# Varying an antibody against the PB1 domain of NLP6

The target was the PB1 domain of NLP6 from Arabidopsis thaliana, and the binder was an antibody Fv. All structures and binding calls here came from computation, and none was checked by experiment.

Target sequence: LVSIKATYREDIIRFKISPESVSITELKQQVAKRLKLETAAFELKYLDDDREWVSVSCDADLSECLDTSAAKANTLRLSVHDV

Starting design: VH: EVQLVQSGAEVKKPGASVKVSCKASGYTFTNYDIHWVRQAPGQGLEWIGGIWPEYGYTFYRRKFQGRVTMTADTSTSTVYMELSSLRSEDTAVYYCARTNPDTDALDYWGQGTLVTVSS VL: DVQVTQSPSSLSASVGDRVTITCRSSESVLDPNGINDLSWYLHKPGKAPQLLIYEASNRASGVPDRFSGSGSGTDFTLTISSLQPEDFATYYCQQQMEYPATFGQGTKVEIK

A model of the two together, with the target as the first chain:
Amino acid sequence: LVSIKATYREDIIRFKISPESVSITELKQQVAKRLKLETAAFELKYLDDDREWVSVSCDADLSECLDTSAAKANTLRLSVHDV
Amino acid sequence: EVQLVQSGAEVKKPGASVKVSCKASGYTFTNYDIHWVRQAPGQGLEWIGGIWPEYGYTFYRRKFQGRVTMTADTSTSTVYMELSSLRSEDTAVYYCARTNPDTDALDYWGQGTLVTVSS
Amino acid sequence: DVQVTQSPSSLSASVGDRVTITCRSSESVLDPNGINDLSWYLHKPGKAPQLLIYEASNRASGVPDRFSGSGSGTDFTLTISSLQPEDFATYYCQQQMEYPATFGQGTKVEIK
């Protein structure tokens, strides 16, 4: 499992996901449910190795993020941005 | 062995600030978040917020937003919590605690720092 | 915010008694993978709190077998199967499903 920590303005949510089966659509649904947002109303960014927030817009982006999360204590940190 | 050692007790006047330190040892400092929890006299435990030391990323309970600042110094494995505009109701024992990144449970705690705000 | 309420607020018991403490969350703390983000702590005056149970039912390292946790979703129980003299303390549950990671108000276990 991978721990997700997602920030939206002053709020932070956390939950675990199974990296083998999650899609960007499913991930956004989980974030939207917890933050009480519409999935179309926000985009996700992740913190890369250079400490830069980089967009996660497709399953390929998500797969890359999940592959690198193991080096960071199996935690993926996301930022939630209003569209 | 995992240890969190906090700075000593403080006595402050209303309106002042306090900065409590929490020095970590016995583990990889940047792999674990540090949370802060307080207990006022006769009250239960109250979660204040936490910090991810690797990037200095902080998250605070809304009631403390604007008054609390947490920082980390990775070179000394130390986290600081500063609380400003102190009031008498801020009198409490302040604890730092380490989380496990998988569970977010507070598995190791500092010894506590008594902050007394006296008028 | 997720509110967490413990019951009872206090209880009196004798060494050897079975003790149960309940914790109710205002929202489910069950994550998408079936993990309950609920922990239990023991706290004695003048000491730091001690983690007993994480993820609702897992004992932390060094915690005796007499401590067990159960429950899922919104309703959780800490059980002490045979109370020992060192178990007289205040017990707290905490949810970590979302921040603020709120604690229950505590349950004080006193000697009868």
């Amino acid at each position: 499992l991978v721990s997700i920590k997602a920030t939206y303005r002053e709020d932070i949510i956390r939950f675990k996901i199974s990296p083998e089966s999650v899609s960007i659509t499913e991930l956004k649904q989980q974030v939207a449910k917890r933050l009480k947002l519409e999935t179309a109303a926000f985009e996700l960014k992740y913190l890369d190795d250079d400490r830069e927030w980089v967009s996660v817009s497709c399953d390929a982006d998500l797969s890359e993020c999940l592959d690198t999360s193991a080096a960071k204590a199996n935690t993926l940190r996301l930022s939630v941005h209003d569209v | 062995e995992v240890q969190l050692v906090q700075s000593g007790a403080e006595v402050k006047k209303p309106g002042a600030s306090v900065k409590v330190s929490c020095k970590a040892s016995g583990y990889t400092f940047t792999n674990y978040d540090i949370h802060w929890v307080r207990q006022a006299p006769g009250q239960g435990l109250e979660w204040i917020g936490g910090i991810w030391p690797e990037y200095g990323y902080t998250f605070y309970r809304r009631k403390f937003q604007g008054r609390v600042t947490m920082t980390a110094d990775t070179s000394t494995s130390t986290v600081y919590m500063e609380l400003s505009s102190l009031r008498s109701e801020d009198t409490a024992v302040y604890y730092c605690a380490r989380t496990n990144p998988d569970t977010d449970a507070l598995d190791y705690w500092g010894q506590g720092t008594l902050v007394t705000v006296s008028s | 915010d997720v509110q967490v309420t413990q019951s009872p607020s206090s209880l009196s018991a004798s060494v050897g008694d079975r003790v149960t403490i309940t914790c109710r969350s205002s929202e489910s703390v069950l994550d998408p993978n079936g993990i309950n983000d609920l922990s239990w702590y023991l706290h004695k005056p003048g000491k730091a709190p001690q983690l007993l149970i994480y993820e609702a039912s897992n004992r932390a390292s060094g915690v005796p077998d007499r401590f067990s946790g159960s429950g899922s979703g919104t309703d959780f129980t800490l059980t002490i199967s045979s109370l020992q003299p060192e178990d007289f303390a205040t017990y707290y549950c905490q949810q970590q499903m979302e921040y603020p990671a709120t604690f229950g108000q505590g349950t004080k276990v006193e000697i009868k």

Antibody residues carry H: or L: for the heavy or light chain and are numbered sequentially along each. Unprefixed residues belong to the target.

The starting design sat against the target's strands, with H:D33, H:D104, L:D37 and L:E55 forming salt bridges across a basic patch of K5, R14, K16 and R77. Aromatic residues of CDR-H2 rested on L47, R51 and R77, while L:Y99 paired its backbone with that of I12. Each design was built on the best one so far, called the parent sequence, and compared with it.

## Y to W at position H:55

In CDR-H2, H:Y55 lay against L47 and R51 and hydrogen-bonded to K72. The call for tryptophan was that predicted binding went sharply up, and this became the parent sequence.

H:W55 stayed on L47 and R51 without the K72 bond. Its larger ring probably covered the leucine and the arginine's aliphatic stem more fully.

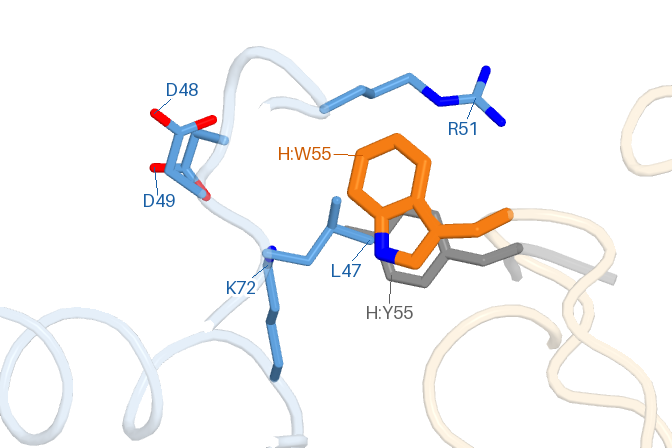
Y to W at position H:55, with the old side chain gray, the new one orange, and target residues including L47, R51 and K72 blue. In every panel, a dashed line is a polar contact in that particular model; only those that persist from model to model count as bonds in the text.

## N to G at position L:33, Q to N at L:96 and E to G at L:98

L:N33 touched the target's L1 and bonded to the K16 backbone, L:Q96 made a backbone hydrogen bond with R14, and L:E98 grazed I12, I13 and R34. Together, the mutations compromised predicted affinity and were dropped.

Backbone bonds with K16 and R14 survived, but the L1 contact disappeared, as did the salt bridge from H:D104 to R14. The glycines may have loosened the loops, though no single mutation could be blamed.

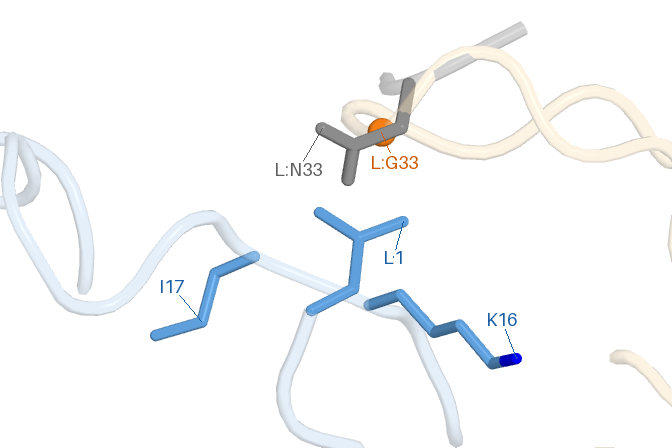
N to G at position L:33, beside the target's L1, K16 and I17.

## W to E at position H:52, D to W at H:102 and T to D at H:103

H:W52 rested on L47 and R77. In CDR-H3, H:D102 made backbone hydrogen bonds with S3, R14 and K16 and a salt bridge with K16, while H:T103 only brushed R14. With these mutations, the complex was predicted to be far less stable, so the parent sequence stayed.

The antibody could no longer be placed reliably on the target. Losing either the aromatic packing or the salt bridge could have contributed.

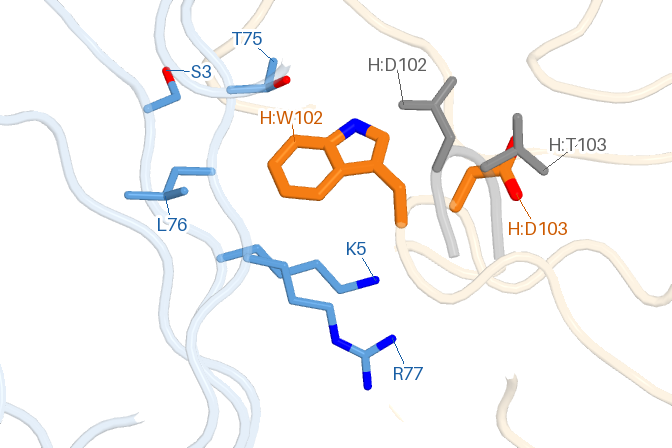
D to W at position H:102 and T to D at H:103, with the old binder laid onto the new pose near S3, K5 and R77.

## E to D at position H:54

H:E54, in CDR-H2, made only glancing contact with K72. The aspartate design was predicted to bind more strongly than the parent sequence and replaced it.

H:D54 made a backbone hydrogen bond with R51, as glutamate had in the starting design. The shorter side chain may have helped the loop settle while keeping its charge.

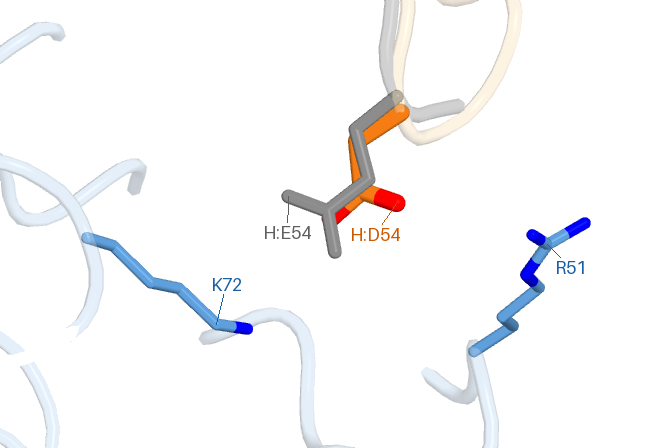
E to D at position H:54, near R51 and K72.

## T to D at position H:99

H:T99, in CDR-H3, scarcely reached K5. Predicted binding with aspartate came out flat, and the parent sequence was retained.

H:D99 formed salt bridges with K5 and R14, but H:P101 lost its hold on S3 and A73, and H:D102 its bond with R14. The gains and losses plausibly cancelled.

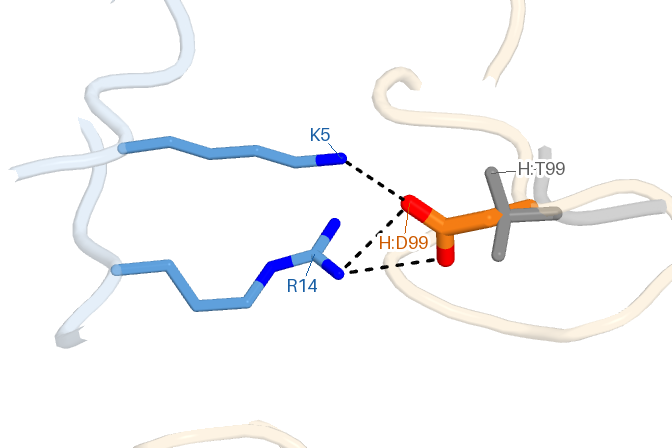
T to D at position H:99, with K5 and R14.

## W to E at position H:52

This design changed only H:W52, whose ring lay on L47 and R77. The mutation severely compromised predicted affinity and was discarded.

Again, no trustworthy pose emerged, so this mutation alone was enough to disrupt the modelled complex. An acid near R77 apparently could not substitute for a broad packing surface.

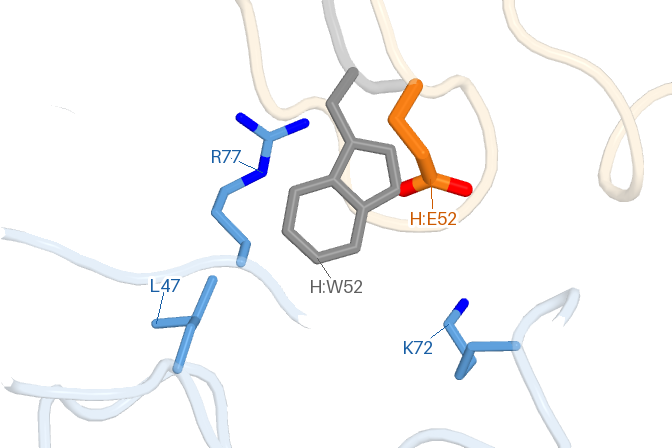
W to E at position H:52, with L47, K72 and R77.

## W to Y at position H:55, T to D at H:99 and D to Y at L:37

H:W55 covered L47 and R51, H:T99 grazed K5, and L:D37 in CDR-L1 formed a salt bridge with R14. With all three mutations, the modelled complex was slightly more stable, and this became the parent sequence.

H:Y55 kept the packing and bonded to K72 and the D48 backbone. H:D99 paired with K5 and R14, while L:Y37 lay on R14 and F15 and bonded to the K16 backbone. Earlier designs had favored tryptophan at H:55 and found H:D99 neutral, which hinted at a benefit from L:Y37, but that mutation was never tested alone.

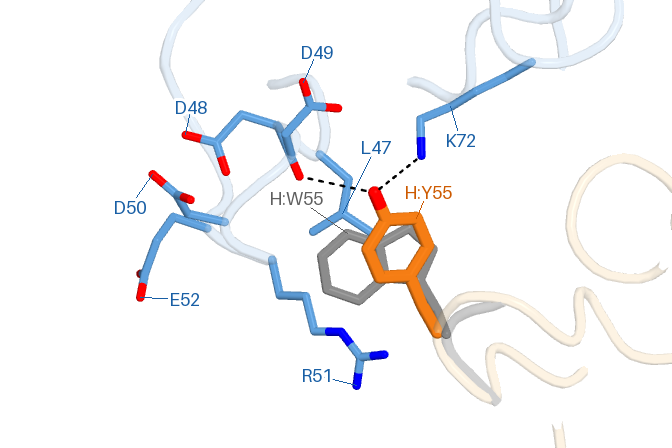
W to Y at position H:55, among target residues including L47, D48, R51 and K72.

## D to E at position H:104

H:D104, in CDR-H3, formed salt bridges with R14 and K16. The glutamate design was predicted to bind slightly more strongly and was carried forward.

H:E104 kept those bridges, packed against K16 and hydrogen-bonded to S3. The extra methylene probably supplied useful reach.

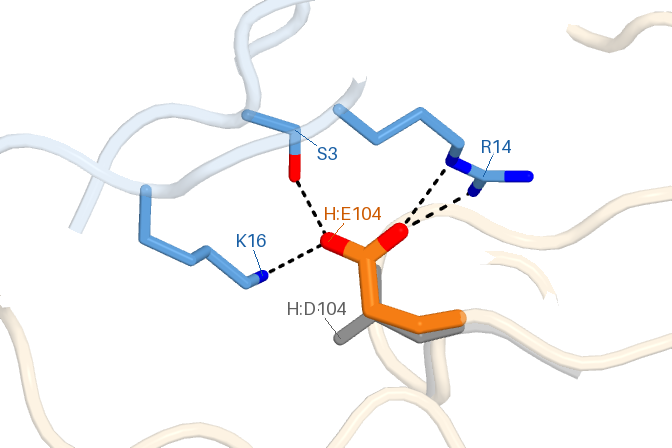
D to E at position H:104, with S3, R14 and K16.

## Y to M at position H:32

H:Y32, in CDR-H1, leaned on A73. For methionine, computed binding was about level, so tyrosine stayed.

H:M32 only skimmed A73, but neighboring H:N31 now packed there, perhaps compensating.

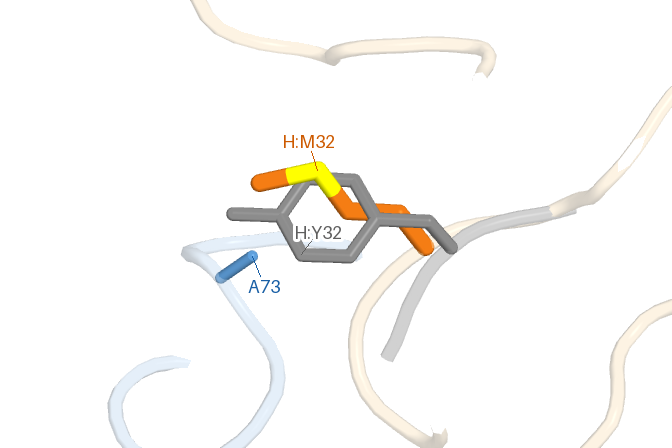
Y to M at position H:32, next to A73.

## P to N at position L:32, Q to L at L:96 and M to W at L:97

L:P32 touched Q30, and L:Q96 both packed against and hydrogen-bonded to R14. L:M97 rested on R34 and made backbone bonds with R14 and R34. The mutations left predicted affinity essentially intact and were not adopted.

L:N32 hydrogen-bonded to Q30, L:L96 still lay on R14, and L:W97 covered F15 and R34. The added hydrophobic contact may have offset the lost hydrogen bonds to R14.

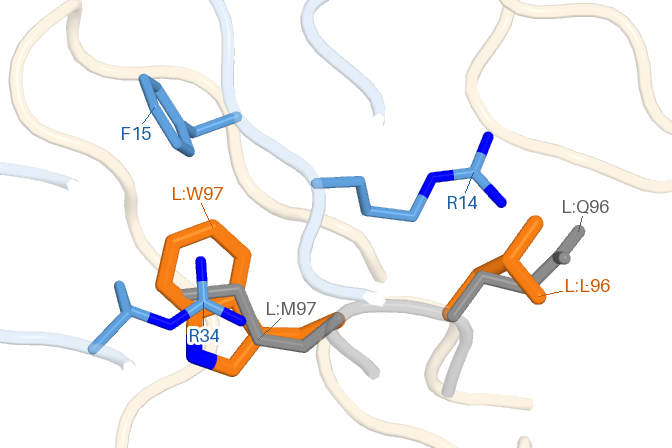
M to W at position L:97 and Q to L at L:96, with R14, F15 and R34.

## W to N at position H:52

H:W52 still spanned L47 and R77. With asparagine there, the complex was expected to be less stable, and tryptophan was kept.

H:N52 reached R77 but not L47. As with glutamate, a smaller polar side chain seemed a poor replacement for the ring.

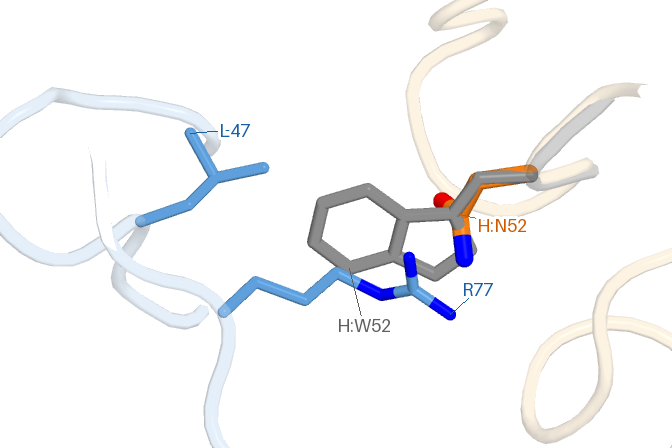
W to N at position H:52, with L47 and R77.

## Y to N at position H:55

H:Y55 lay against L47 and R51 and bonded to the D48 backbone. Asparagine weakened predicted binding relative to the parent sequence and was rejected.

H:N55 retained only the L47 contact. Together with the tryptophan result, this suggested that the site rewarded a large aromatic surface.

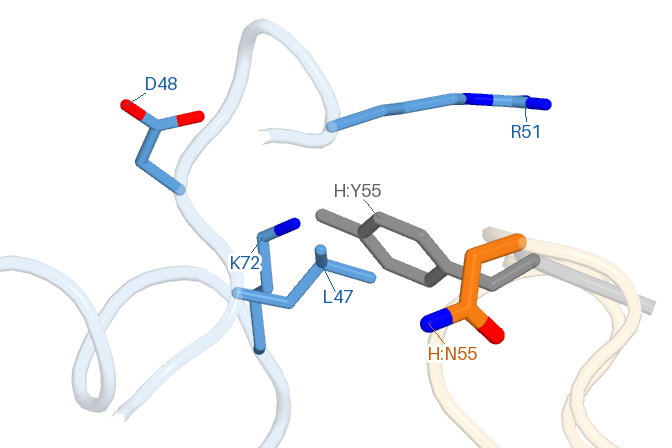
Y to N at position H:55, with L47, D48, R51 and K72.

## E to F at position L:98

L:E98, in CDR-L3, sat against I13. The phenylalanine design was predicted to bind more weakly, leaving the parent sequence in place.

L:F98 still touched I13, while heavy-chain contacts with A73, L47 and S3 were lost. The local contacts did not explain the decline, although removing an acid near a basic surface might have mattered.

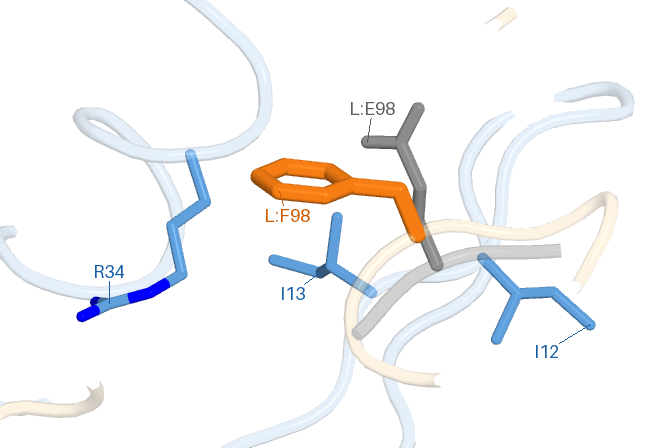
E to F at position L:98, near I12, I13 and R34.

## N to W at position L:33

L:N33, in CDR-L1, rested on K16 and bonded to its backbone. The call for tryptophan was that predicted binding went down, so asparagine remained.

L:W33 kept the bond and spread over the target's L1, K16, I17 and S18, but H:Y32 lost A73 and H:P101 lost S3. The bulky ring may have shifted the antibody at the heavy chain's expense.

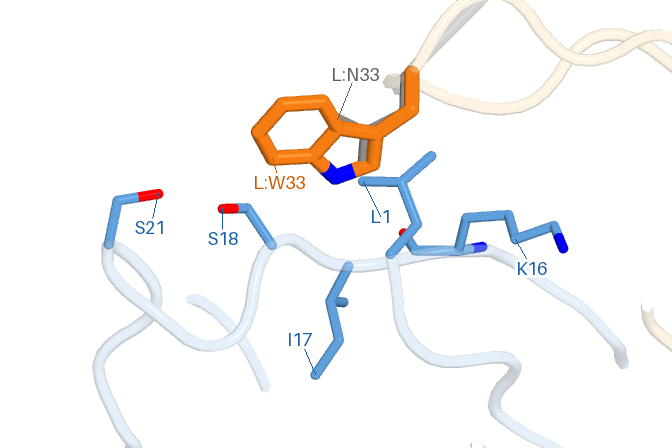
N to W at position L:33, beside the target's L1, K16, I17 and S18.

## The best design and what the target favors

The best design was the one that introduced D to E at position H:104. It also carried E to D at H:54, T to D at H:99 and D to Y at L:37, with H:55 back at tyrosine. Its predicted binding was far better than the starting design's, and its interface was modelled with confidence.

Final design: VH: EVQLVQSGAEVKKPGASVKVSCKASGYTFTNYDIHWVRQAPGQGLEWIGGIWPDYGYTFYRRKFQGRVTMTADTSTSTVYMELSSLRSEDTAVYYCARDNPDTEALDYWGQGTLVTVSS VL: DVQVTQSPSSLSASVGDRVTITCRSSESVLDPNGINYLSWYLHKPGKAPQLLIYEASNRASGVPDRFSGSGSGTDFTLTISSLQPEDFATYYCQQQMEYPATFGQGTKVEIK

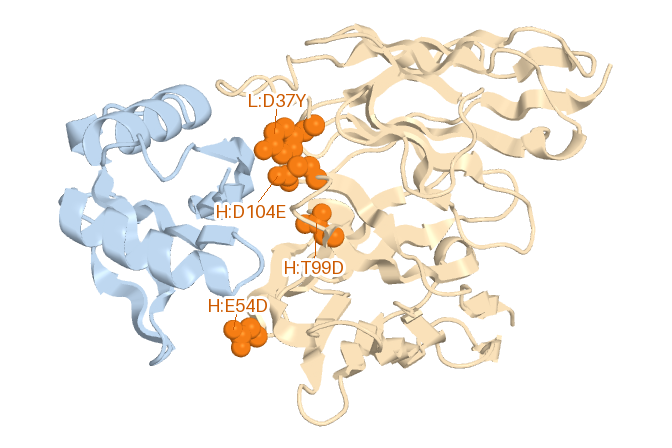
The final complex, with the target pale blue, the binder pale orange and side chains that differ from the start as orange spheres.

The predictions favored acids facing the target's basic strands: H:D33 against K5 and R77, H:E104 against R14 and K16, and H:D99, neutral when introduced alone, against K5 and R14. Length mattered, with aspartate preferred at H:54 and glutamate slightly preferred at H:104.

They also favored large aromatics over L47, R51 and R77, namely tryptophan at H:52 and tryptophan or tyrosine at H:55, where tryptophan won the direct comparison. On the light chain, the best design followed the strand from I12 to K16 with packing and backbone hydrogen bonds from L:N33, L:Y37, L:M97 and L:Y99.

The predictions argued against smaller polar residues at H:52 or H:55, tryptophan at L:33, phenylalanine at L:98, and the combination that put glycines in the light-chain loops. New contacts at one position were no guarantee of improvement when others slipped elsewhere.